# Reading a minibinder's interface with a DnaJ C-terminal domain

Let's begin with a histidine. It sits in a loop of our target, where three side chains of the starting binder converge on it. The target is a chaperone DnaJ C-terminal domain-containing protein from Cryptophyceae, and its partner is a 65-residue minibinder. None of the binders you will meet has been made or tested, so their structures and binding alike are predictions.

Here is the target: MGGRSHGRFGHRRRQASPPEPVEQKFYCTLEELFRGCQKKFKILSSRIVTIDVKPGWKAGTKVSFNEQGQTIKFVLCEHPHKWFVRDGDDLRWKCKLTRQQAKKGVQLTIPMLDGTEVKWSTKGEQVYHGSCIAIASHGMPIKGGPARGNLIIEFALTD

And here is the starting design: MIKQLSEDEKLKIVKEKYKHVDNLESIEPDTFEGMTGFELRFKDGLIEHVFFDEQNEPVPVFLNQ

This is the structural model for those sequences.
Amino acid sequence: MGGRSHGRFGHRRRQASPPEPVEQKFYCTLEELFRGCQKKFKILSSRIVTIDVKPGWKAGTKVSFNEQGQTIKFVLCEHPHKWFVRDGDDLRWKCKLTRQQAKKGVQLTIPMLDGTEVKWSTKGEQVYHGSCIAIASHGMPIKGGPARGNLIIEFALTD
Amino acid sequence: MIKQLSEDEKLKIVKEKYKHVDNLESIEPDTFEGMTGFELRFKDGLIEHVFFDEQNEPVPVFLNQ
Repeated sequence: MGGRSHGRFGHRRRQASPPEPVEQKFYCTLEELFRGCQKKFKILSSRIVTIDVKPGWKAGTKVSFNEQGQTIKFVLCEHPHKWFVRDGDDLRWKCKLTRQQAKKGVQLTIPMLDGTEVKWSTKGEQVYHGSCIAIASHGMPIKGGPARGNLIIEFALTD
Repeated sequence: MIKQLSEDEKLKIVKEKYKHVDNLESIEPDTFEGMTGFELRFKDGLIEHVFFDEQNEPVPVFLNQ
């Protein structure tokens, strides 16, 4: 009765080295990812760690620190934005409108992440449900350079 | 040269930083290790803590969820 069948399931064996990484999420706003920022965290060991977030970083970016022989990975997550949806290096902005507005055309003023505004007009042309336009170089910074992705305006009819 | 911030000024800084975040639900005063700041609750259950240090810089505190 004190044999193999009882004692073996009471222990989980792990190799002592290397230890399994611990993953912790951290969140940035799109504005923070646009400009870059520093994120300082006080972890439970009372150590302050600093993450230097560069412009254009994306959800899923990992930054690792060693703490007392264990690897801690901070995994970047993005806070949802009230009017932008990020798509890689592009920013998507959904323009909801009625069929009547689509026929007459619209003039748009889009508050951008840097505090400027983009103004765009259909110039009286009809727009259709699901159509898109791209405004070059008005998206997120592209990692490693001065270039930016696009602002994508997506039209959606509500009626 | 270190500026002293009122509670209202600190709240304004945090509100401005999160003004375009779609899922922010509440901002409540909080304290941590002698620092004043705020607990932020989000609709998806996420909780973040931001406290102001002696240089009046906001410092997120990474806590277990």

Our histidine is the target's H79, met by the binder's V21, F42 and E48. Binder residues 19 to 23 lie along the same target loop, which continues to W83. Elsewhere, the binder's fourth strand and tail rest on the target's strands around K40 and F41. Each variant is built on the best design so far and compared with it.

## The tail and the target's strands

We start with D22E, E48Y and F62P. By the model's reckoning, this variant is a far weaker binder than the starting design. Originally, D22 lies against target P80 through K82, E48 hydrogen-bonds to target H79, and F62 rests on target Q24, K25, F41 and F74. The variant has no reliable placement, so we can only suspect that losing an aromatic ring to proline is part of the trouble.

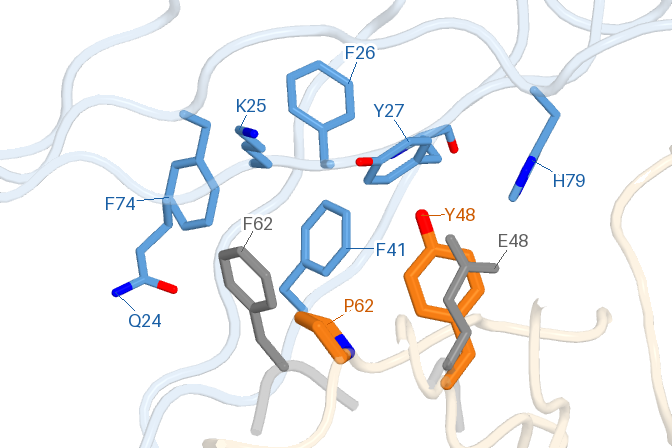
F62P and E48Y are overlaid on the earlier pose near target F41, F74 and H79, with old side chains gray, new ones orange and target residues blue. Here and below, any dashes link polar atoms that lie close in one sampled model; the text goes by what most predictions agree on, which may be fewer bonds.

Next, K19Y, V61A and F62K: a large probable impairment. Beforehand, K19 makes a backbone hydrogen bond to target K82, and V61 only grazes target K42. Afterward, the pose is uncertain. A charged lysine at 62 would plausibly be a poor neighbor for the target's phenylalanines, though any of the mutations could contribute.

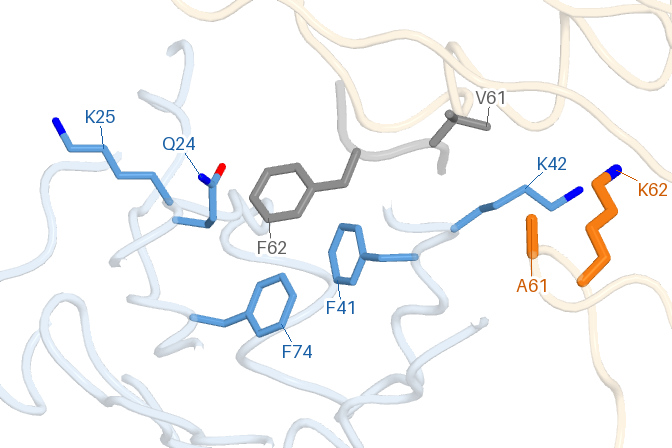
F62K and V61A are overlaid on the earlier pose beside target F41, K42 and F74.

With Y18T and F62W, the interaction is predicted to suffer badly. Y18, in the binder's first helix, hardly reaches target H79 to begin with. Tryptophan keeps position 62 aromatic but may be too bulky beside target F41. Without a trustworthy pose, that remains a guess.

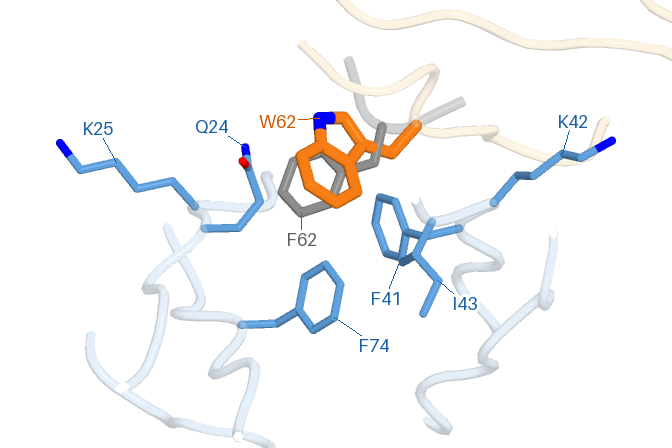
F62W appears with target Q24, F41, I43 and F74.

## The histidine loop

Now we compare D22T and V59I with the best design so far. Predicted binding is about equivalent, and we keep the starting design. T22 preserves the backbone hydrogen bond to target P80 but packs only against target K82, while I59 leans on target K40 as valine does. Binder H20 gains packing against target K82, and binder K19 loses its bond there. The backbone at 22 may matter more than the side chain.

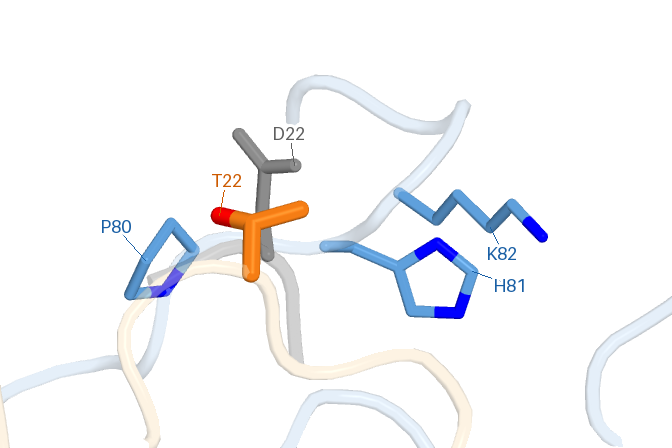
D22T sits alongside target P80, H81 and K82.

The V21T and E48D variant is, by the model's estimate, a much weaker binder. V21 normally nestles against target T29 and H79, while E48 reaches that histidine from the third strand. No dependable pose emerges. Threonine adds polarity and aspartate shortens the reach, so either could disturb the fit around H79.

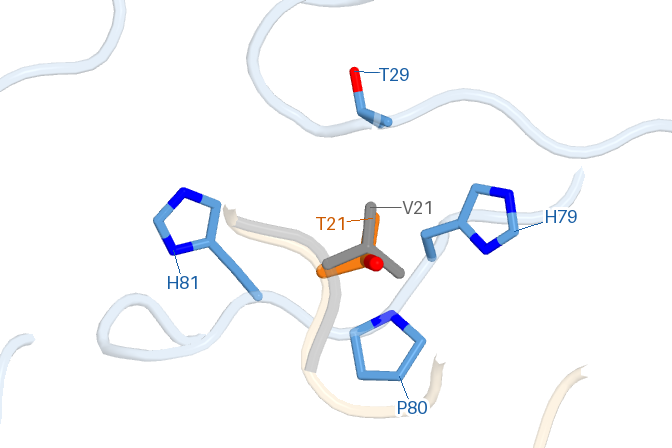
V21T is shown with target T29, H79, P80 and H81.

Take Y18R, H20A and V21I: probably a severe impairment. In the starting design, H20 hydrogen-bonds to target E31, packs against H81 and W83, and pairs its backbone with K82. Alanine cannot supply those side-chain contacts, and isoleucine might crowd position 21. The variant cannot be placed with confidence, so both explanations are inferences.

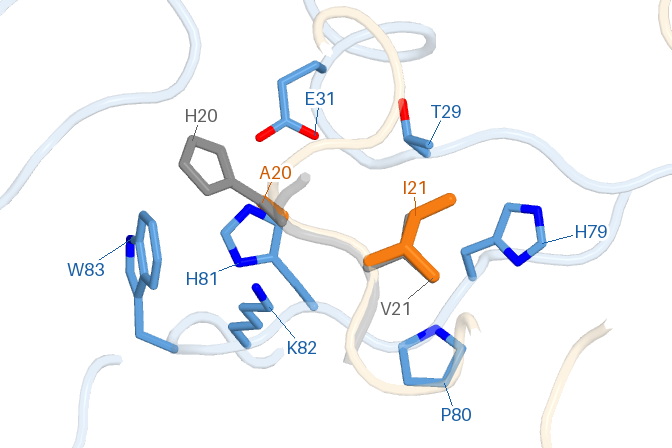
H20A and V21I are drawn with target T29, E31 and H79 through W83.

## The aromatic surface

For L46S with F62T, the modelled interaction suffers. L46, on the binder's third strand, lies against target Y27, whereas serine finds no lasting contact. T62 still reaches target Q24 and F41 but gives up K25 and F74. Both mutations remove hydrophobic surface, which likely explains the loss.

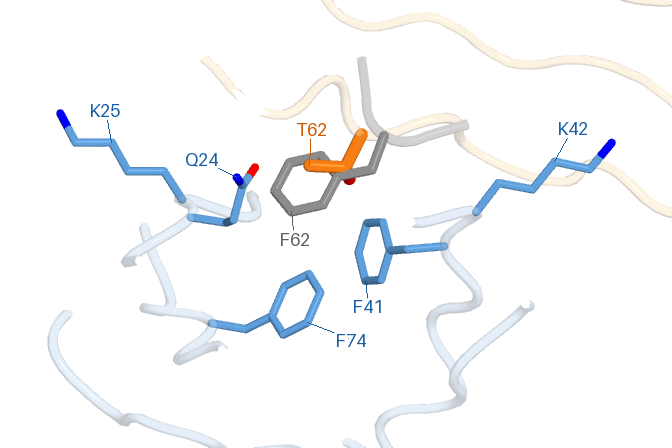
F62T is seen beside target Q24, K25, F41 and F74.

Set F42Y and L46F against the best design so far, and computed binding is worse. Y42, on the second strand, keeps its packing against target H79 and adds a hydrogen bond, and F46 still meets target Y27. Binder P60 does lose target F41, but the contacts offer no clear explanation. Notice that an extra hydrogen bond guarantees nothing.

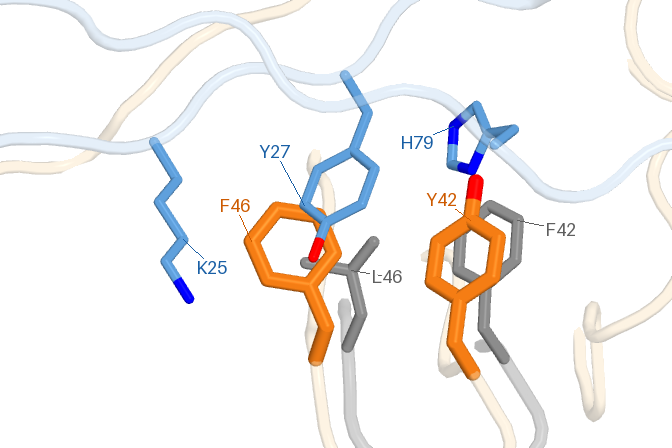
L46F and F42Y appear with target K25, Y27 and H79.

## The charged edges and their neighbors

The model rates the K17L, V21L and E33K variant a far weaker binder. Binder K17 starts out in a salt bridge with target E32, and binder E33 with target K42. These mutations remove one charge, reverse the other and enlarge the valine beside target H79. With no credible pose, we cannot divide the blame.

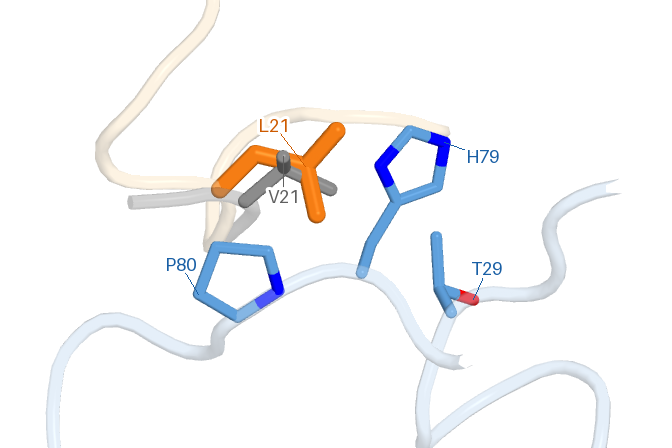
V21L is shown near target T29, H79 and P80.

Now Y18R and F62Y: a probable impairment. R18 makes no stable contact, and neighboring K17 loses its salt bridge to target E32. Y62 holds target Q24 and F41 but lets go of K25 and F74. Perhaps even one added hydroxyl is awkward on this aromatic patch.

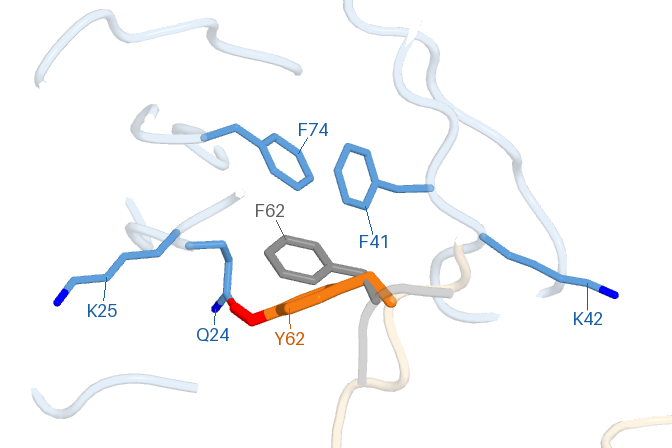
F62Y is drawn beside target Q24, K25, F41 and F74.

With Y18H and E33L, the interaction is expected to suffer greatly. Leucine cannot make E33's salt bridge to target K42, and histidine replaces a tyrosine that only brushes target H79. The new pose is unresolved, leaving the cause open. Our best design so far is still the starting one.

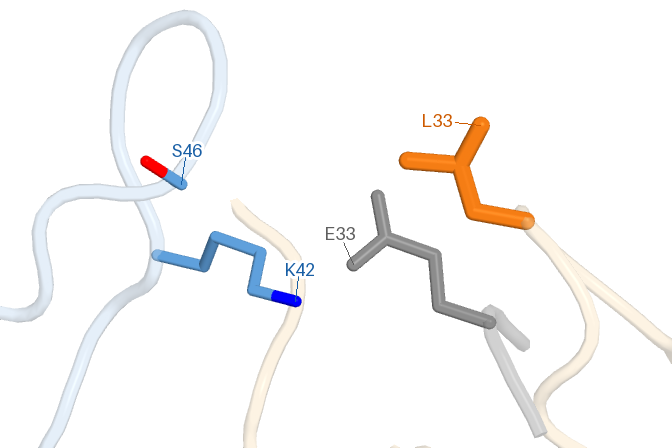
E33L appears with target K42 and S46.

## The binder's loops and fourth strand

We weigh H20T and V61F against that design, and predicted binding is better. T20 keeps histidine's contacts and adds packing against target E31. F61 reaches target K40 and I48, plausibly covering nonpolar surface that valine misses. Binder F32 also gains target I48, and binder P60 gains packing against target K39 and a backbone hydrogen bond with K40. In exchange, P60 loses target F41, and F62 loses target F74. We carry both mutations forward.

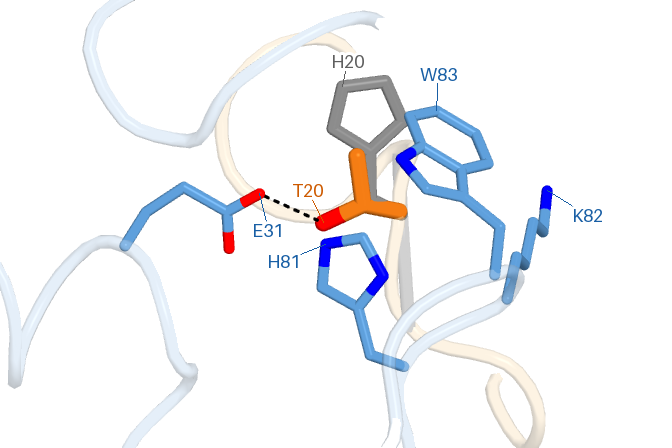
H20T is shown among target E31, H81, K82 and W83.

By the model's account, the K19F and F32V variant binds more weakly than this new best design. F19 retains the backbone bond to target K82 and picks up W83, and binder E33 gains a salt bridge to target K42. But V32 loses the ring's contacts with target K42 and I48, which may outweigh those gains.

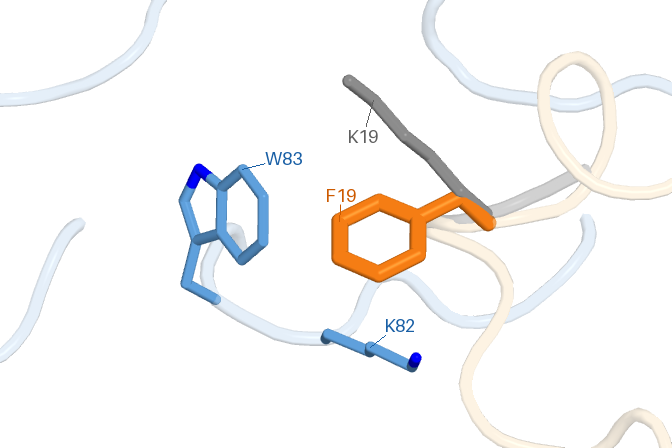
K19F sits beside target K82 and W83.

Consider V21Y and F62T: most likely a major impairment. In this comparison, F62 begins against target F26, Y27, K39 and F41, with backbone bonds to K40 and K42. V21 begins against target T29 and H79. The variant has no convincing pose. Tyrosine may overfill one site while threonine underfills the other.

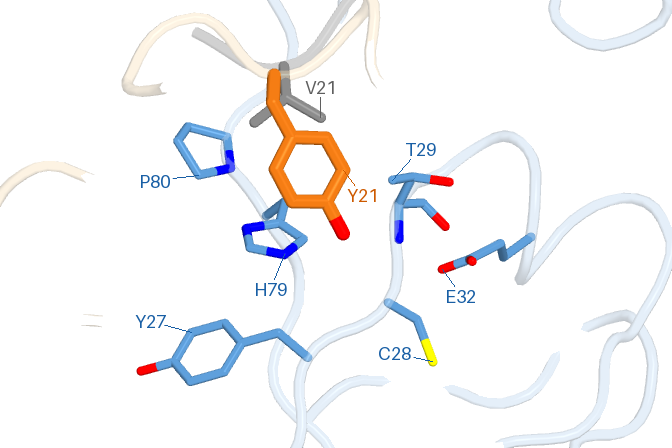
V21Y is overlaid on the earlier pose near target T29, E32, H79 and P80.

With T20Y and F32Y, the predicted interaction suffers. Y20 keeps target H81, W83 and the backbone bond to K82, but loses the hydrogen bond and packing with E31. Y32 keeps target K42 and loses I48. Either loss could matter, and neither mutation is kept here.

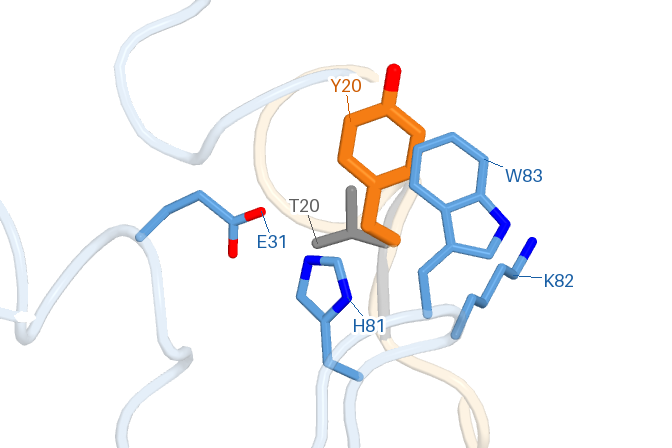
T20Y is drawn with target E31, H81, K82 and W83.

Next we compare F32Y, P60E and N64D with the best design so far. Computed binding is better, and the pose shifts. E60 forms a salt bridge with target K39, packs against F41, and makes backbone hydrogen bonds with K42 as well as K40. Proline has no backbone NH, so replacing it plausibly helps the strands pair, while the acid complements a lysine.

Neither Y32 nor D64 holds a steady contact, though we cannot credit E60 alone. Binder F61 moves from target K40 and I48 to K42, Y18 settles against target H79, and V21 leaves target T29. Binder K17 also ends up near the like charge of target K39. All three mutations go forward.

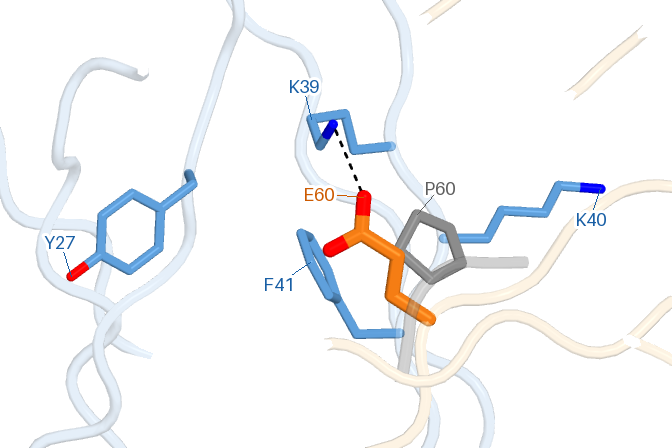
P60E is shown with the two binders superimposed, beside target Y27, K39, K40 and F41.

## The first helix, the adjoining loop and the tail

The K17I and T20H variant is, by the model's reckoning, a stronger binder than the best design so far. I17 only skims target T29 and E32. It surrenders the E32 salt bridge but also removes the positive charge near target K39, perhaps a worthwhile trade in this pose. The restored H20 bonds to target E31 and rests against H81 and W83, much as threonine does. Farther away, target K40 gains a salt bridge from binder D53 and packing from binder E57. We keep both mutations.

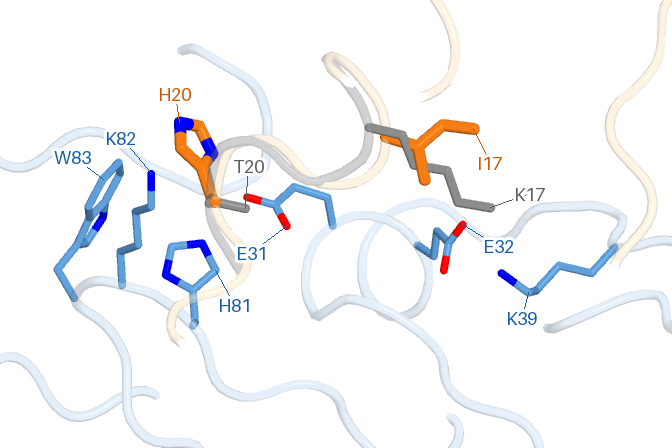
T20H and K17I appear with target E31, E32, K39, H81 and W83.

Then D22S and N23S: probably a wash. S22 keeps the backbone bond to target P80 and the packing against K82, while shedding packing against P80 and H81. S23 meets target P80 just as asparagine does, and binder V21 regains target T29. Small polar residues seem tolerated here, but the best design so far stands.

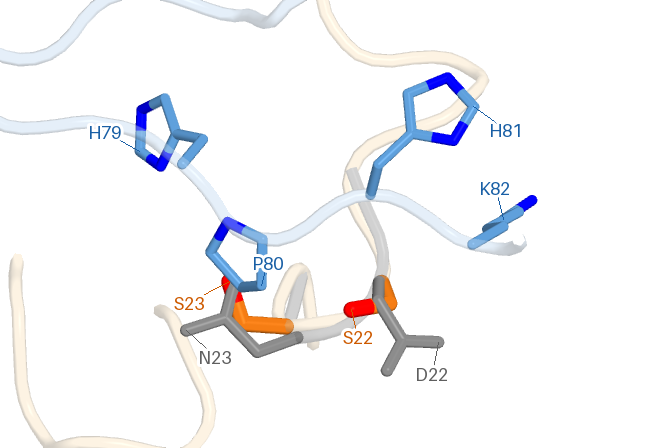
D22S and N23S lie along target H79 through K82.

With H20K and F62Y, the interaction is predicted to suffer heavily. K20 stays against target H81 and W83 but loses the hydrogen bond to E31, despite its complementary charge. Y62 keeps target Q24 and F41 while exchanging I43 and F74 for F26. Binder E33 gains a salt bridge to target K42, and E57 loses its packing against target K40. Disturbing the loop and tail together may explain the size of the drop, and we keep neither mutation.

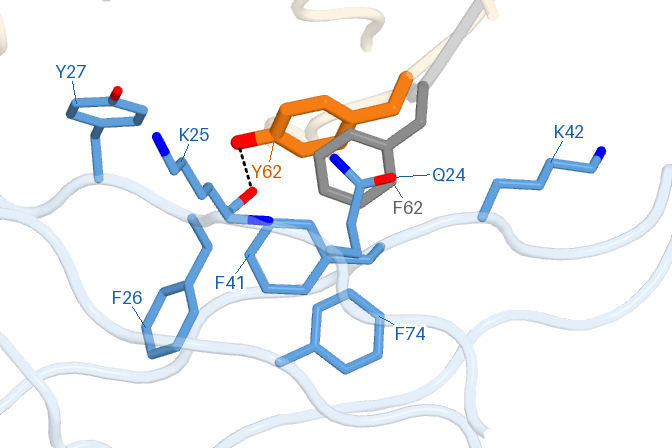
F62Y is shown with target Q24, F26, F41 and F74.

## The whole interface

The best design overall carries K17I, F32Y, P60E, V61F and N64D, with histidine back at position 20. It is predicted to bind far better than the starting design, and its interface is modelled with confidence.

Here is its sequence: MIKQLSEDEKLKIVKEIYKHVDNLESIEPDTYEGMTGFELRFKDGLIEHVFFDEQNEPVEFFLDQ

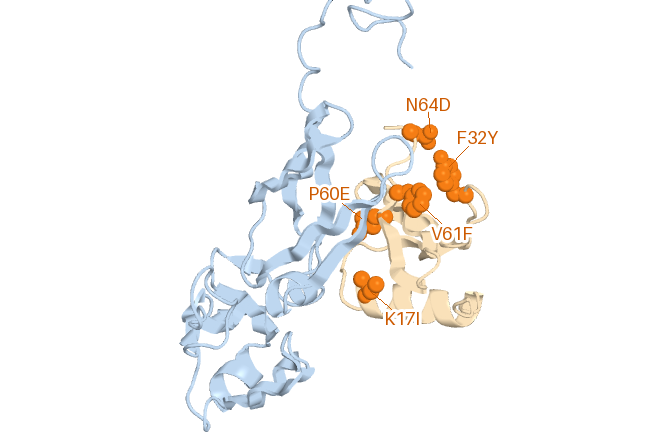
The final complex shows the target in pale blue and the binder in pale orange, with side chains that differ from the start as orange spheres.

So what does this target want? Every variant combines mutations, so our lessons about single positions are inferences. At the target's histidine loop, the predictions favor a binder residue at 20 that hydrogen-bonds to target E31 while packing against H81 and W83. Histidine and threonine both manage this, while tyrosine and lysine miss the bond. Around target H79, they favor keeping the binder's Y18, F42, compact V21 and long, acidic E48. Positions 22 and 23 appear to accept small polar side chains.

Along the target's strands, the predictions favor backbone pairing and acidic side chains, with binder E60 facing target K39, and D53 and E57 facing target K40. They also favor hydrophobic packing from leucine at 46, valine or possibly isoleucine at 59, and phenylalanine at 61 and 62. They suggest avoiding proline at 60 and positive charge near target K39. Most consistently, they favor leaving the binder's V21 and F62 in place, since every variant that replaces either is predicted to bind worse.